# Tuning a minibinder against a Bacteroidota nitroreductase domain protein

Target: MNNLFDIRYSPRALSVKKIDDNIIEDIFKVAGSAPSSYNSQPWRFLILNNSDIFYKMVYDSLSDFNKGWARNASNLIVSITRKKYEHNGADYLHSAYDLGQSVAYLTIRALEHNLYIRQMGGFDVQKLTESLNLNSNFEIITILALGYLGDVKDLEEQYQKIEKLPRSRKPLNEILIKDLNNLK

Starting binder, 64 residues: SFEEMQEEAKEILERVEAFEPKGYTPEQAERAELLRFMVEKGAYDRDDRSLTELLEDLLEELES

Predicted starting complex, target first:
Amino acid sequence: MNNLFDIRYSPRALSVKKIDDNIIEDIFKVAGSAPSSYNSQPWRFLILNNSDIFYKMVYDSLSDFNKGWARNASNLIVSITRKKYEHNGADYLHSAYDLGQSVAYLTIRALEHNLYIRQMGGFDVQKLTESLNLNSNFEIITILALGYLGDVKDLEEQYQKIEKLPRSRKPLNEILIKDLNNLK
Amino acid sequence: SFEEMQEEAKEILERVEAFEPKGYTPEQAERAELLRFMVEKGAYDRDDRSLTELLEDLLEELES
């Protein structure tokens, strides 16, 4: 079996090819299986294609940089989390952390279907929250682009060049520490 | 902060562009043009490499 963690990356060259509904359901069933504080399951995913009523609001909230490539994705997904625990109304300290676990699960499951995800923080979160009239119990954390792999040649030239830039990771000894004196 | 990262990237780009045309190899000129595009379009997002890191790499080459 190929190591999906070695294969996973965040392409901007995505395809508008429609994704079967049963594949979408499978991916988000896996998203729903992530652990969470008190099993609160705070994650909510608004999934849209270009025919959906909310799509334009989400697309228009994107930065100019992200607009330049994200229109080629099959779907945009607004990843949303609950701000407070439902059972007692207390501030949900780990809400975004738990959402992040769910997004990591769905990303790997999507890859098992040959689907790729690119996460975006480059959007106007206030504008989008207002445009969607989002319930004040929730907050938007990221926008995800989802699609089959597309052809890099379909991107504008500068994005093609960016797609070729090498990836980098910190060495293991910076992220796995055995002594707090090794924290910078 | 995100705002500090944006300002840092612009400042580093200005230092890179101070080496303009006399200081660039053809490969460095292509990189500088790409990095200018990324700064101008606001490419400060979730990625497998930072814009600041790419700018610093080029600046180090030009200064060496």

The target is a nitroreductase domain-containing protein from an unclassified Bacteroidota. Its site offers a largely nonpolar patch around Phe65, Tyr159 and Ile162, a strand at Arg118 to Met120, and a basic region that includes Arg8, Arg12 and Arg169. The binder's second helix covers the patch, its short strand lies beside the target's, and the following loop meets the arginines.

All structures and effects here come from a prediction model, so real binding may differ. Each mutant is made from, and compared with, the baseline, the best design so far.

## E33Q/R46T/D48R/L54F

Binder Arg46 hydrogen-bonds to target Arg118 and Gln119, and Asp48 forms salt bridges with target Arg8 and Arg169. Glu33 and Leu54 only graze the target.

These changes are expected to reduce affinity sharply, and they are dropped. The model cannot place the mutant reliably. Putting an arginine where an acid pairs with two arginines is a plausible cause, though the other changes may contribute.

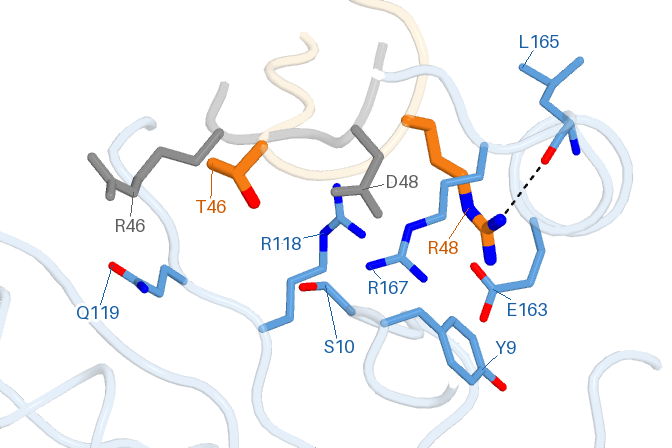
D48R and R46T near target Arg118, Gln119 and Arg167, with old side chains gray, new ones orange and target residues blue. Each close-up shows one of several predicted models, with close polar atoms joined by dashes; the text follows the consensus of the predictions, so the two can differ.

## F37N/K41M/R46H/R49S

Binder Phe37 rests against target Phe65, Gln158, Tyr159 and Ile162. Lys41 also meets Phe65, Arg46 lies along Gln119 and Thr142, and Arg49 touches Ser168.

By the model, this mutant is less likely to bind, so the baseline stands. No dependable complex emerges. A small, polar asparagine probably covers the nonpolar patch poorly, but its effect cannot be separated from the rest.

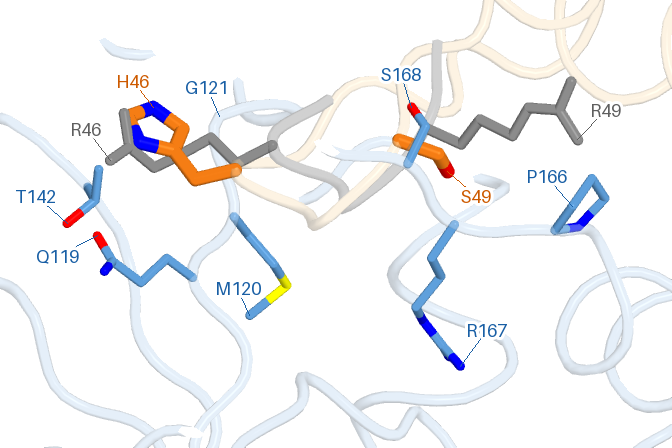
R46H and R49S, with target Gln119, Thr142 and Ser168.

## F37L/D47Y

The binder gives up the Phe37 ring on the nonpolar patch, along with Asp47, which pairs with target Arg12 and Arg118.

Predicted affinity falls steeply, and neither change is kept. The binding position becomes uncertain. Leucine is hydrophobic but offers less surface than phenylalanine, while tyrosine cannot balance the arginines' charge, so either could be responsible.

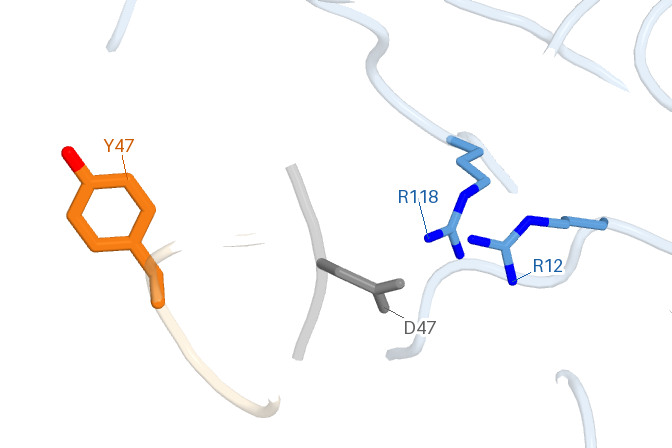
D47Y overlaid on the baseline complex, beside target Arg12 and Arg118.

## L34I/F37L/K41Y/D45N

Binder Leu34 contacts target Gln158, Lys161 and Ile162, while Phe37 and Lys41 meet Phe65. Asp45 hydrogen-bonds to target Asn66 and the backbone of Gly121 and Gly122.

The model rates this mutant much less likely to bind, and it is set aside. With no trustworthy structure, the cause is open: three changes reshape the helix face, and the fourth removes a negative charge from a basic site.

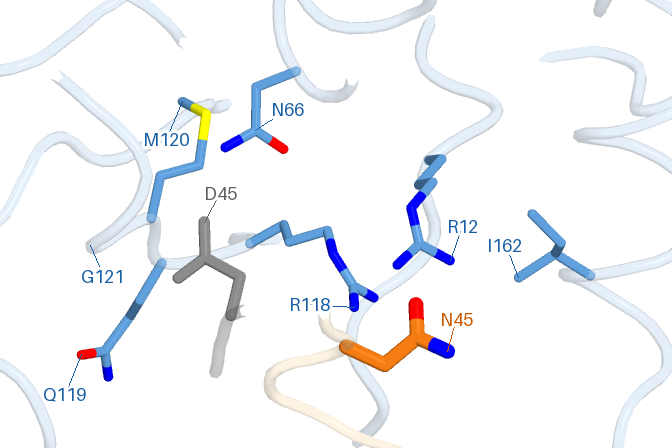
D45N superimposed on the baseline complex, near target Arg12, Asn66, Arg118 and Gly121.

## D47N/D48F

Both changes remove acids from the binder's loop. Asp47 pairs with target Arg12 and Arg118, and Asp48 with Arg8 and Arg169.

A large drop in affinity is expected, leaving the starting design as the baseline. The model finds no convincing placement. Asparagine keeps roughly the shape of aspartate, but neither new residue can form a salt bridge, which suggests that the loop's charge matters.

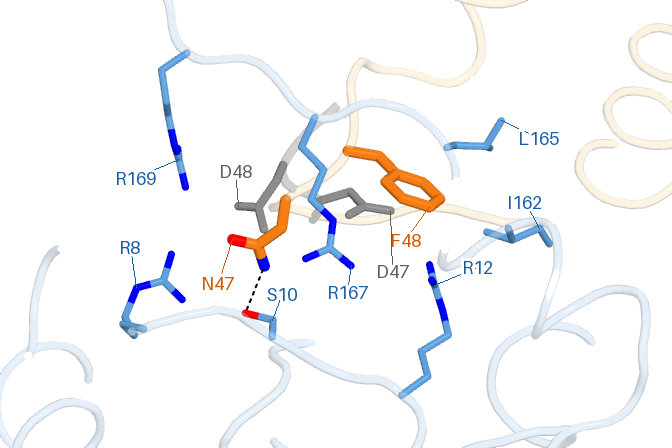
D47N and D48F among target Arg8, Arg12, Arg167 and Arg169.

## E33V/R46I/D48H/R49H

Binder Glu33 brushes target Gln158, Arg46 lies against Gln119 and Thr142, Asp48 pairs with Arg8 and Arg169, and Arg49 touches Ser168.

This combination is far less likely to bind, by the model, and is discarded. Its position on the target is unresolved. Histidine cannot supply the negative charge of Asp48, a possible explanation, though valine's poor fit in helices may also count.

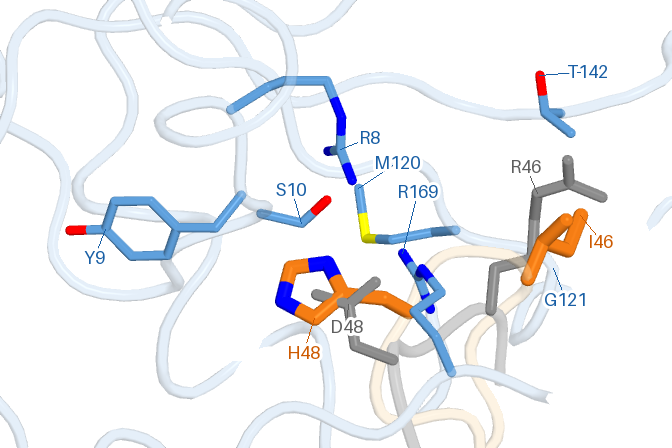
D48H and R46I, with target Arg8, Met120, Thr142 and Arg169.

## E40K/K41S/R46L/L54M

Binder Glu40 has no lasting target contact, Lys41 meets target Phe65, Arg46 hydrogen-bonds to Arg118 and Gln119, and Leu54 just reaches Leu165.

Together the changes are expected to enhance affinity, and the mutant becomes the baseline. Ser41 makes backbone hydrogen bonds with target Asp64 and Phe65, Leu46 pairs its backbone with Gln119 while still touching Thr142, and Met54 settles against Leu165. Lys40 makes no steady contact.

Elsewhere, binder Phe2 reaches target Gly122, Gly42 bonds to Ser63, and Tyr44 pairs with the Gly121 backbone, while Asp45 leaves Gly121 and Gly122. Closer backbone pairing and one less positive charge near the target's arginines may explain the gain, but no single change can claim it.

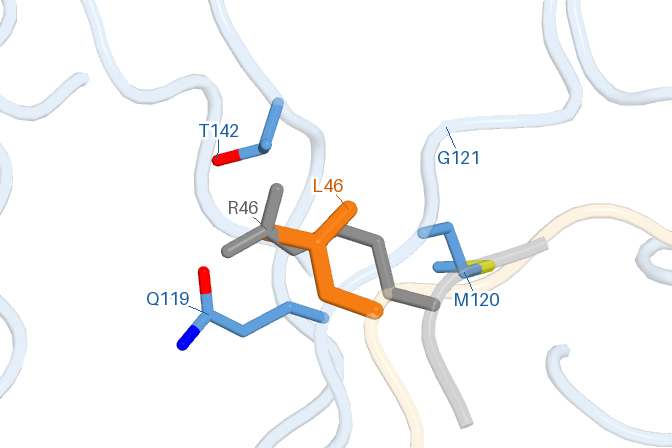
R46L beside target Gln119, Met120, Gly121 and Thr142.

## L46A/D48E

In the new baseline, binder Leu46 lies against target Gln119 and Thr142, and Asp48 still bridges Arg8 and Arg169.

Modelled affinity is greatly reduced, so both changes are dropped. The complex is no longer well defined. Alanine offers little contact surface, and glutamate keeps the charge but holds it farther out. Preserving the loop's charge is apparently not enough in this pairing.

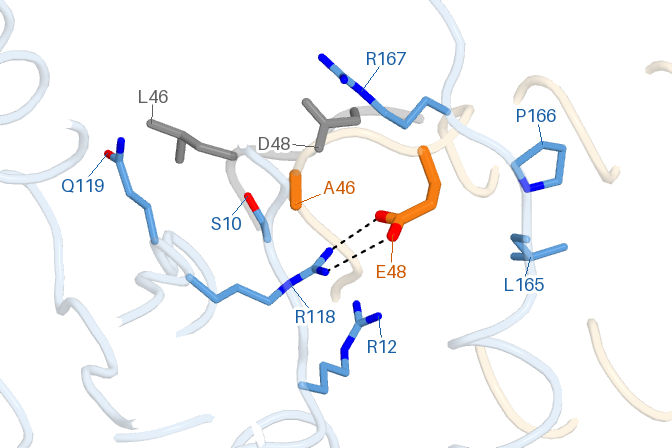
L46A and D48E near target Arg12, Gln119 and Arg167.

## L34F/M38A

Binder Leu34 and Met38 both contact target Ile162. Leu34 also reaches Gln158 and Lys161, and Met38 reaches Phe65.

The mutant is much less likely to bind, according to the model, and is not kept. No reliable arrangement is found. Enlarging one side chain and shrinking its neighbor may crowd one part of the patch while exposing another.

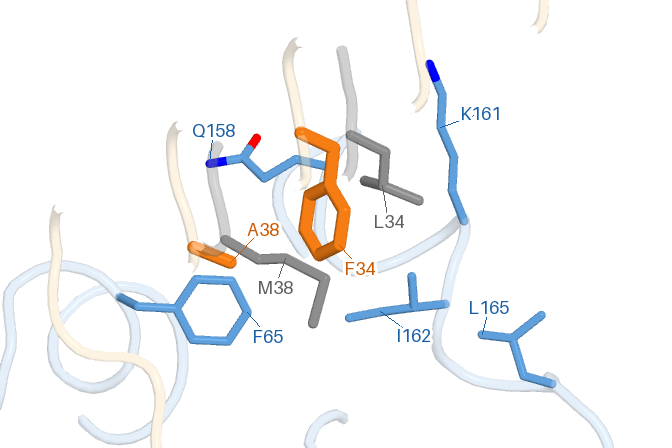
L34F and M38A, with target Phe65, Gln158, Lys161 and Ile162.

## F37M/L46F/R49M/E53Q

Binder Phe37 spans the nonpolar patch, Leu46 meets the target strand, and Glu53 hydrogen-bonds to target Ser168. Arg49 now bonds to the backbone of target Ile162 and Leu165, despite lying near the like charge of Arg12.

The model expects lower affinity, and the baseline holds. Met37 keeps Gln158 and Ile162 but loses Phe65 and Tyr159. Met49 only skims the target, Gln53 loses its bond, and binder Phe2 and Ser41 part from Gly122 and Asp64, respectively. Phe46 adds contact with target Met120, but the losses seem to outweigh it.

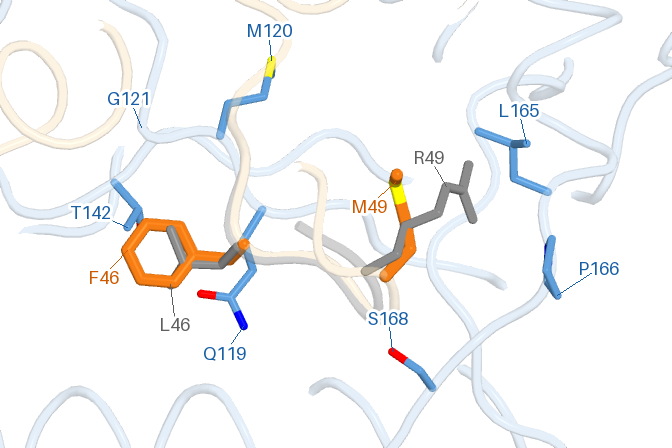
L46F and R49M, with target Gln119, Met120, Thr142 and Leu165.

## F37I/A43S

Binder Phe37 and Ala43 both touch target Phe65, and Phe37 extends to Gln158, Tyr159 and Ile162.

These two changes are expected to cut affinity severely and are rejected. The model gives no firm placement. Isoleucine lacks the broad aromatic face and serine adds a polar group, so both may suit Phe65 less well.

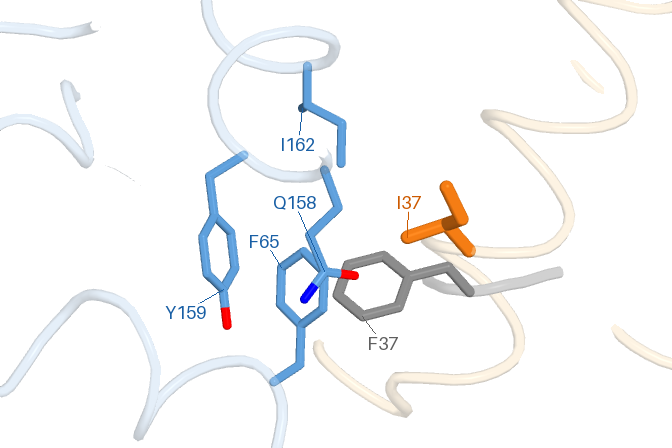
F37I beside target Phe65, Gln158, Tyr159 and Ile162.

## E14A/S41K/D48G/R49P

Binder Glu14 has no steady target contact. Ser41, which reverts to lysine, bonds to target Asp64 and Phe65. Asp48 pairs with Arg8 and Arg169, and Arg49 bonds to the Ile162 and Leu165 backbone.

Binding is less likely, by the model, so the baseline is retained. The binder shifts: Lys41 keeps Phe65 but not Asp64, Gly48 makes only glancing contacts, and Pro49 touches Ser168. Binder Gly42 loses its bond to Ser63, and Tyr44 trades Gly121 and Gly122 for Arg12. Asp47 picks up target Arg8, perhaps partly compensating for the missing acid.

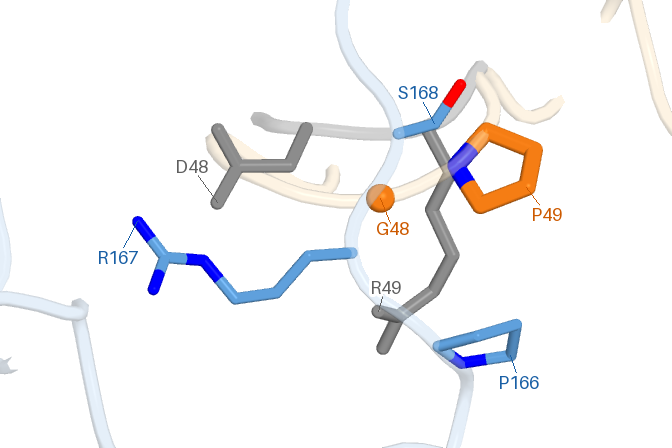
D48G and R49P near target Pro166, Arg167 and Ser168, with the baseline binder overlaid on the mutant complex.

## E33Y/L34M/M38F/R49T

Binder Glu33 grazes target Gln158, Leu34 and Met38 flank Ile162, and Arg49 bonds to the target backbone nearby.

A steep loss of affinity is predicted, and nothing is carried forward. The mutant's placement is unreliable. Two new rings may overcrowd the helix face, and threonine is probably too short to reproduce the arginine's bonds.

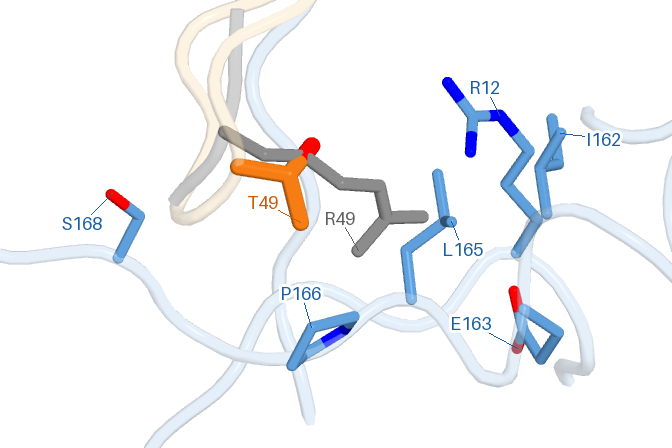
R49T among target Arg12, Ile162, Leu165 and Ser168.

## E30Y/E33D/S41R/R49E

Binder Glu30 forms a salt bridge with target Lys161, and Glu33 brushes Gln158. Ser41 sits against Asp64 and Phe65, while Arg49 lies near Arg12 and bonds to the target backbone.

By the model, this mutant is far less likely to bind, and it is dropped. No credible complex appears, although Arg41 and Glu49 might seem to complement nearby charges. Losing the Glu30 salt bridge and the Arg49 hydrogen bonds could outweigh any such benefit.

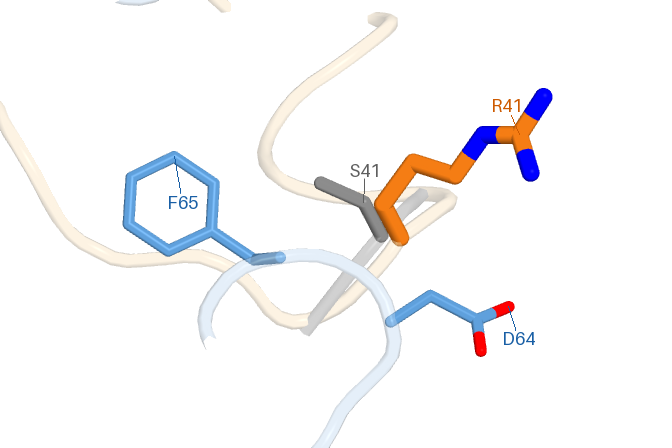
S41R laid over the baseline complex, beside target Asp64 and Phe65.

## Q6M/D45E

Binder Gln6 has no steady target contact. Asp45 now pairs with target Arg12 and Arg118, hydrogen-bonds to Asn66 and touches Met120.

The pair is expected to enhance affinity greatly, and both changes are kept. Glu45 retains the salt bridges, contacts Phe65 and hydrogen-bonds to Trp69. Binder Tyr44 gains a backbone bond to Asn66, while Arg49 no longer rests against Leu165. Glutamate's extra methylene plausibly lets it reach Trp69 without giving up the arginines. Met6 makes no steady contact, though an indirect contribution cannot be excluded.

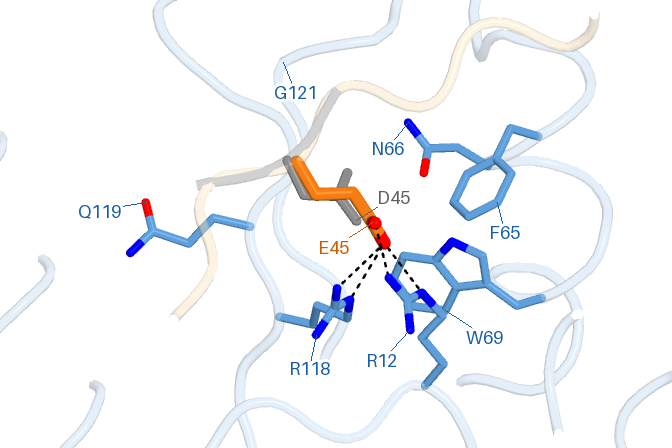
D45E among target Arg12, Phe65, Asn66, Trp69 and Arg118.

## The resulting design

The best design carries Q6M/E40K/K41S/D45E/R46L/L54M. Its interface is confidently modelled, and it is predicted to be much more likely to bind than the starting design.

Final binder: SFEEMMEEAKEILERVEAFEPKGYTPEQAERAELLRFMVKSGAYELDDRSLTEMLEDLLEELES

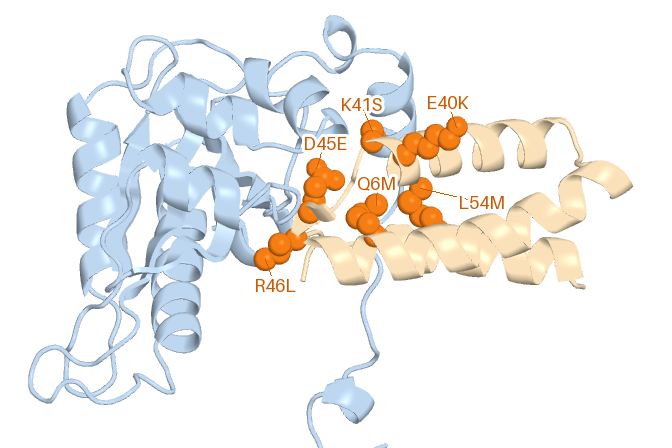
The whole complex, with the target pale blue, the binder pale orange and side chains that differ from the start as orange spheres.

## What this target wants

The predictions favor acids facing the target's arginines: binder Glu45 and Asp47 for Arg12 and Arg118, and Asp48 for Arg8 and Arg169. Glu45 also reaches Trp69, and Glu30 pairs with Lys161.

They also favor a hydrophobic face of Leu34, Phe37, Met38 and Ala43 over target Phe65, Tyr159 and Ile162. Small Ser41 and nonpolar Leu46 accompany backbone pairing from binder positions 41 to 46, while Met54 covers target Leu165.

The model argues against removing the loop's acids, replacing the Phe37 ring or resizing its hydrophobic neighbors. Every mutant altering position 34, 37, 38, 47, 48 or 49 has lower predicted affinity, but each carries several changes, so these preferences remain inferences.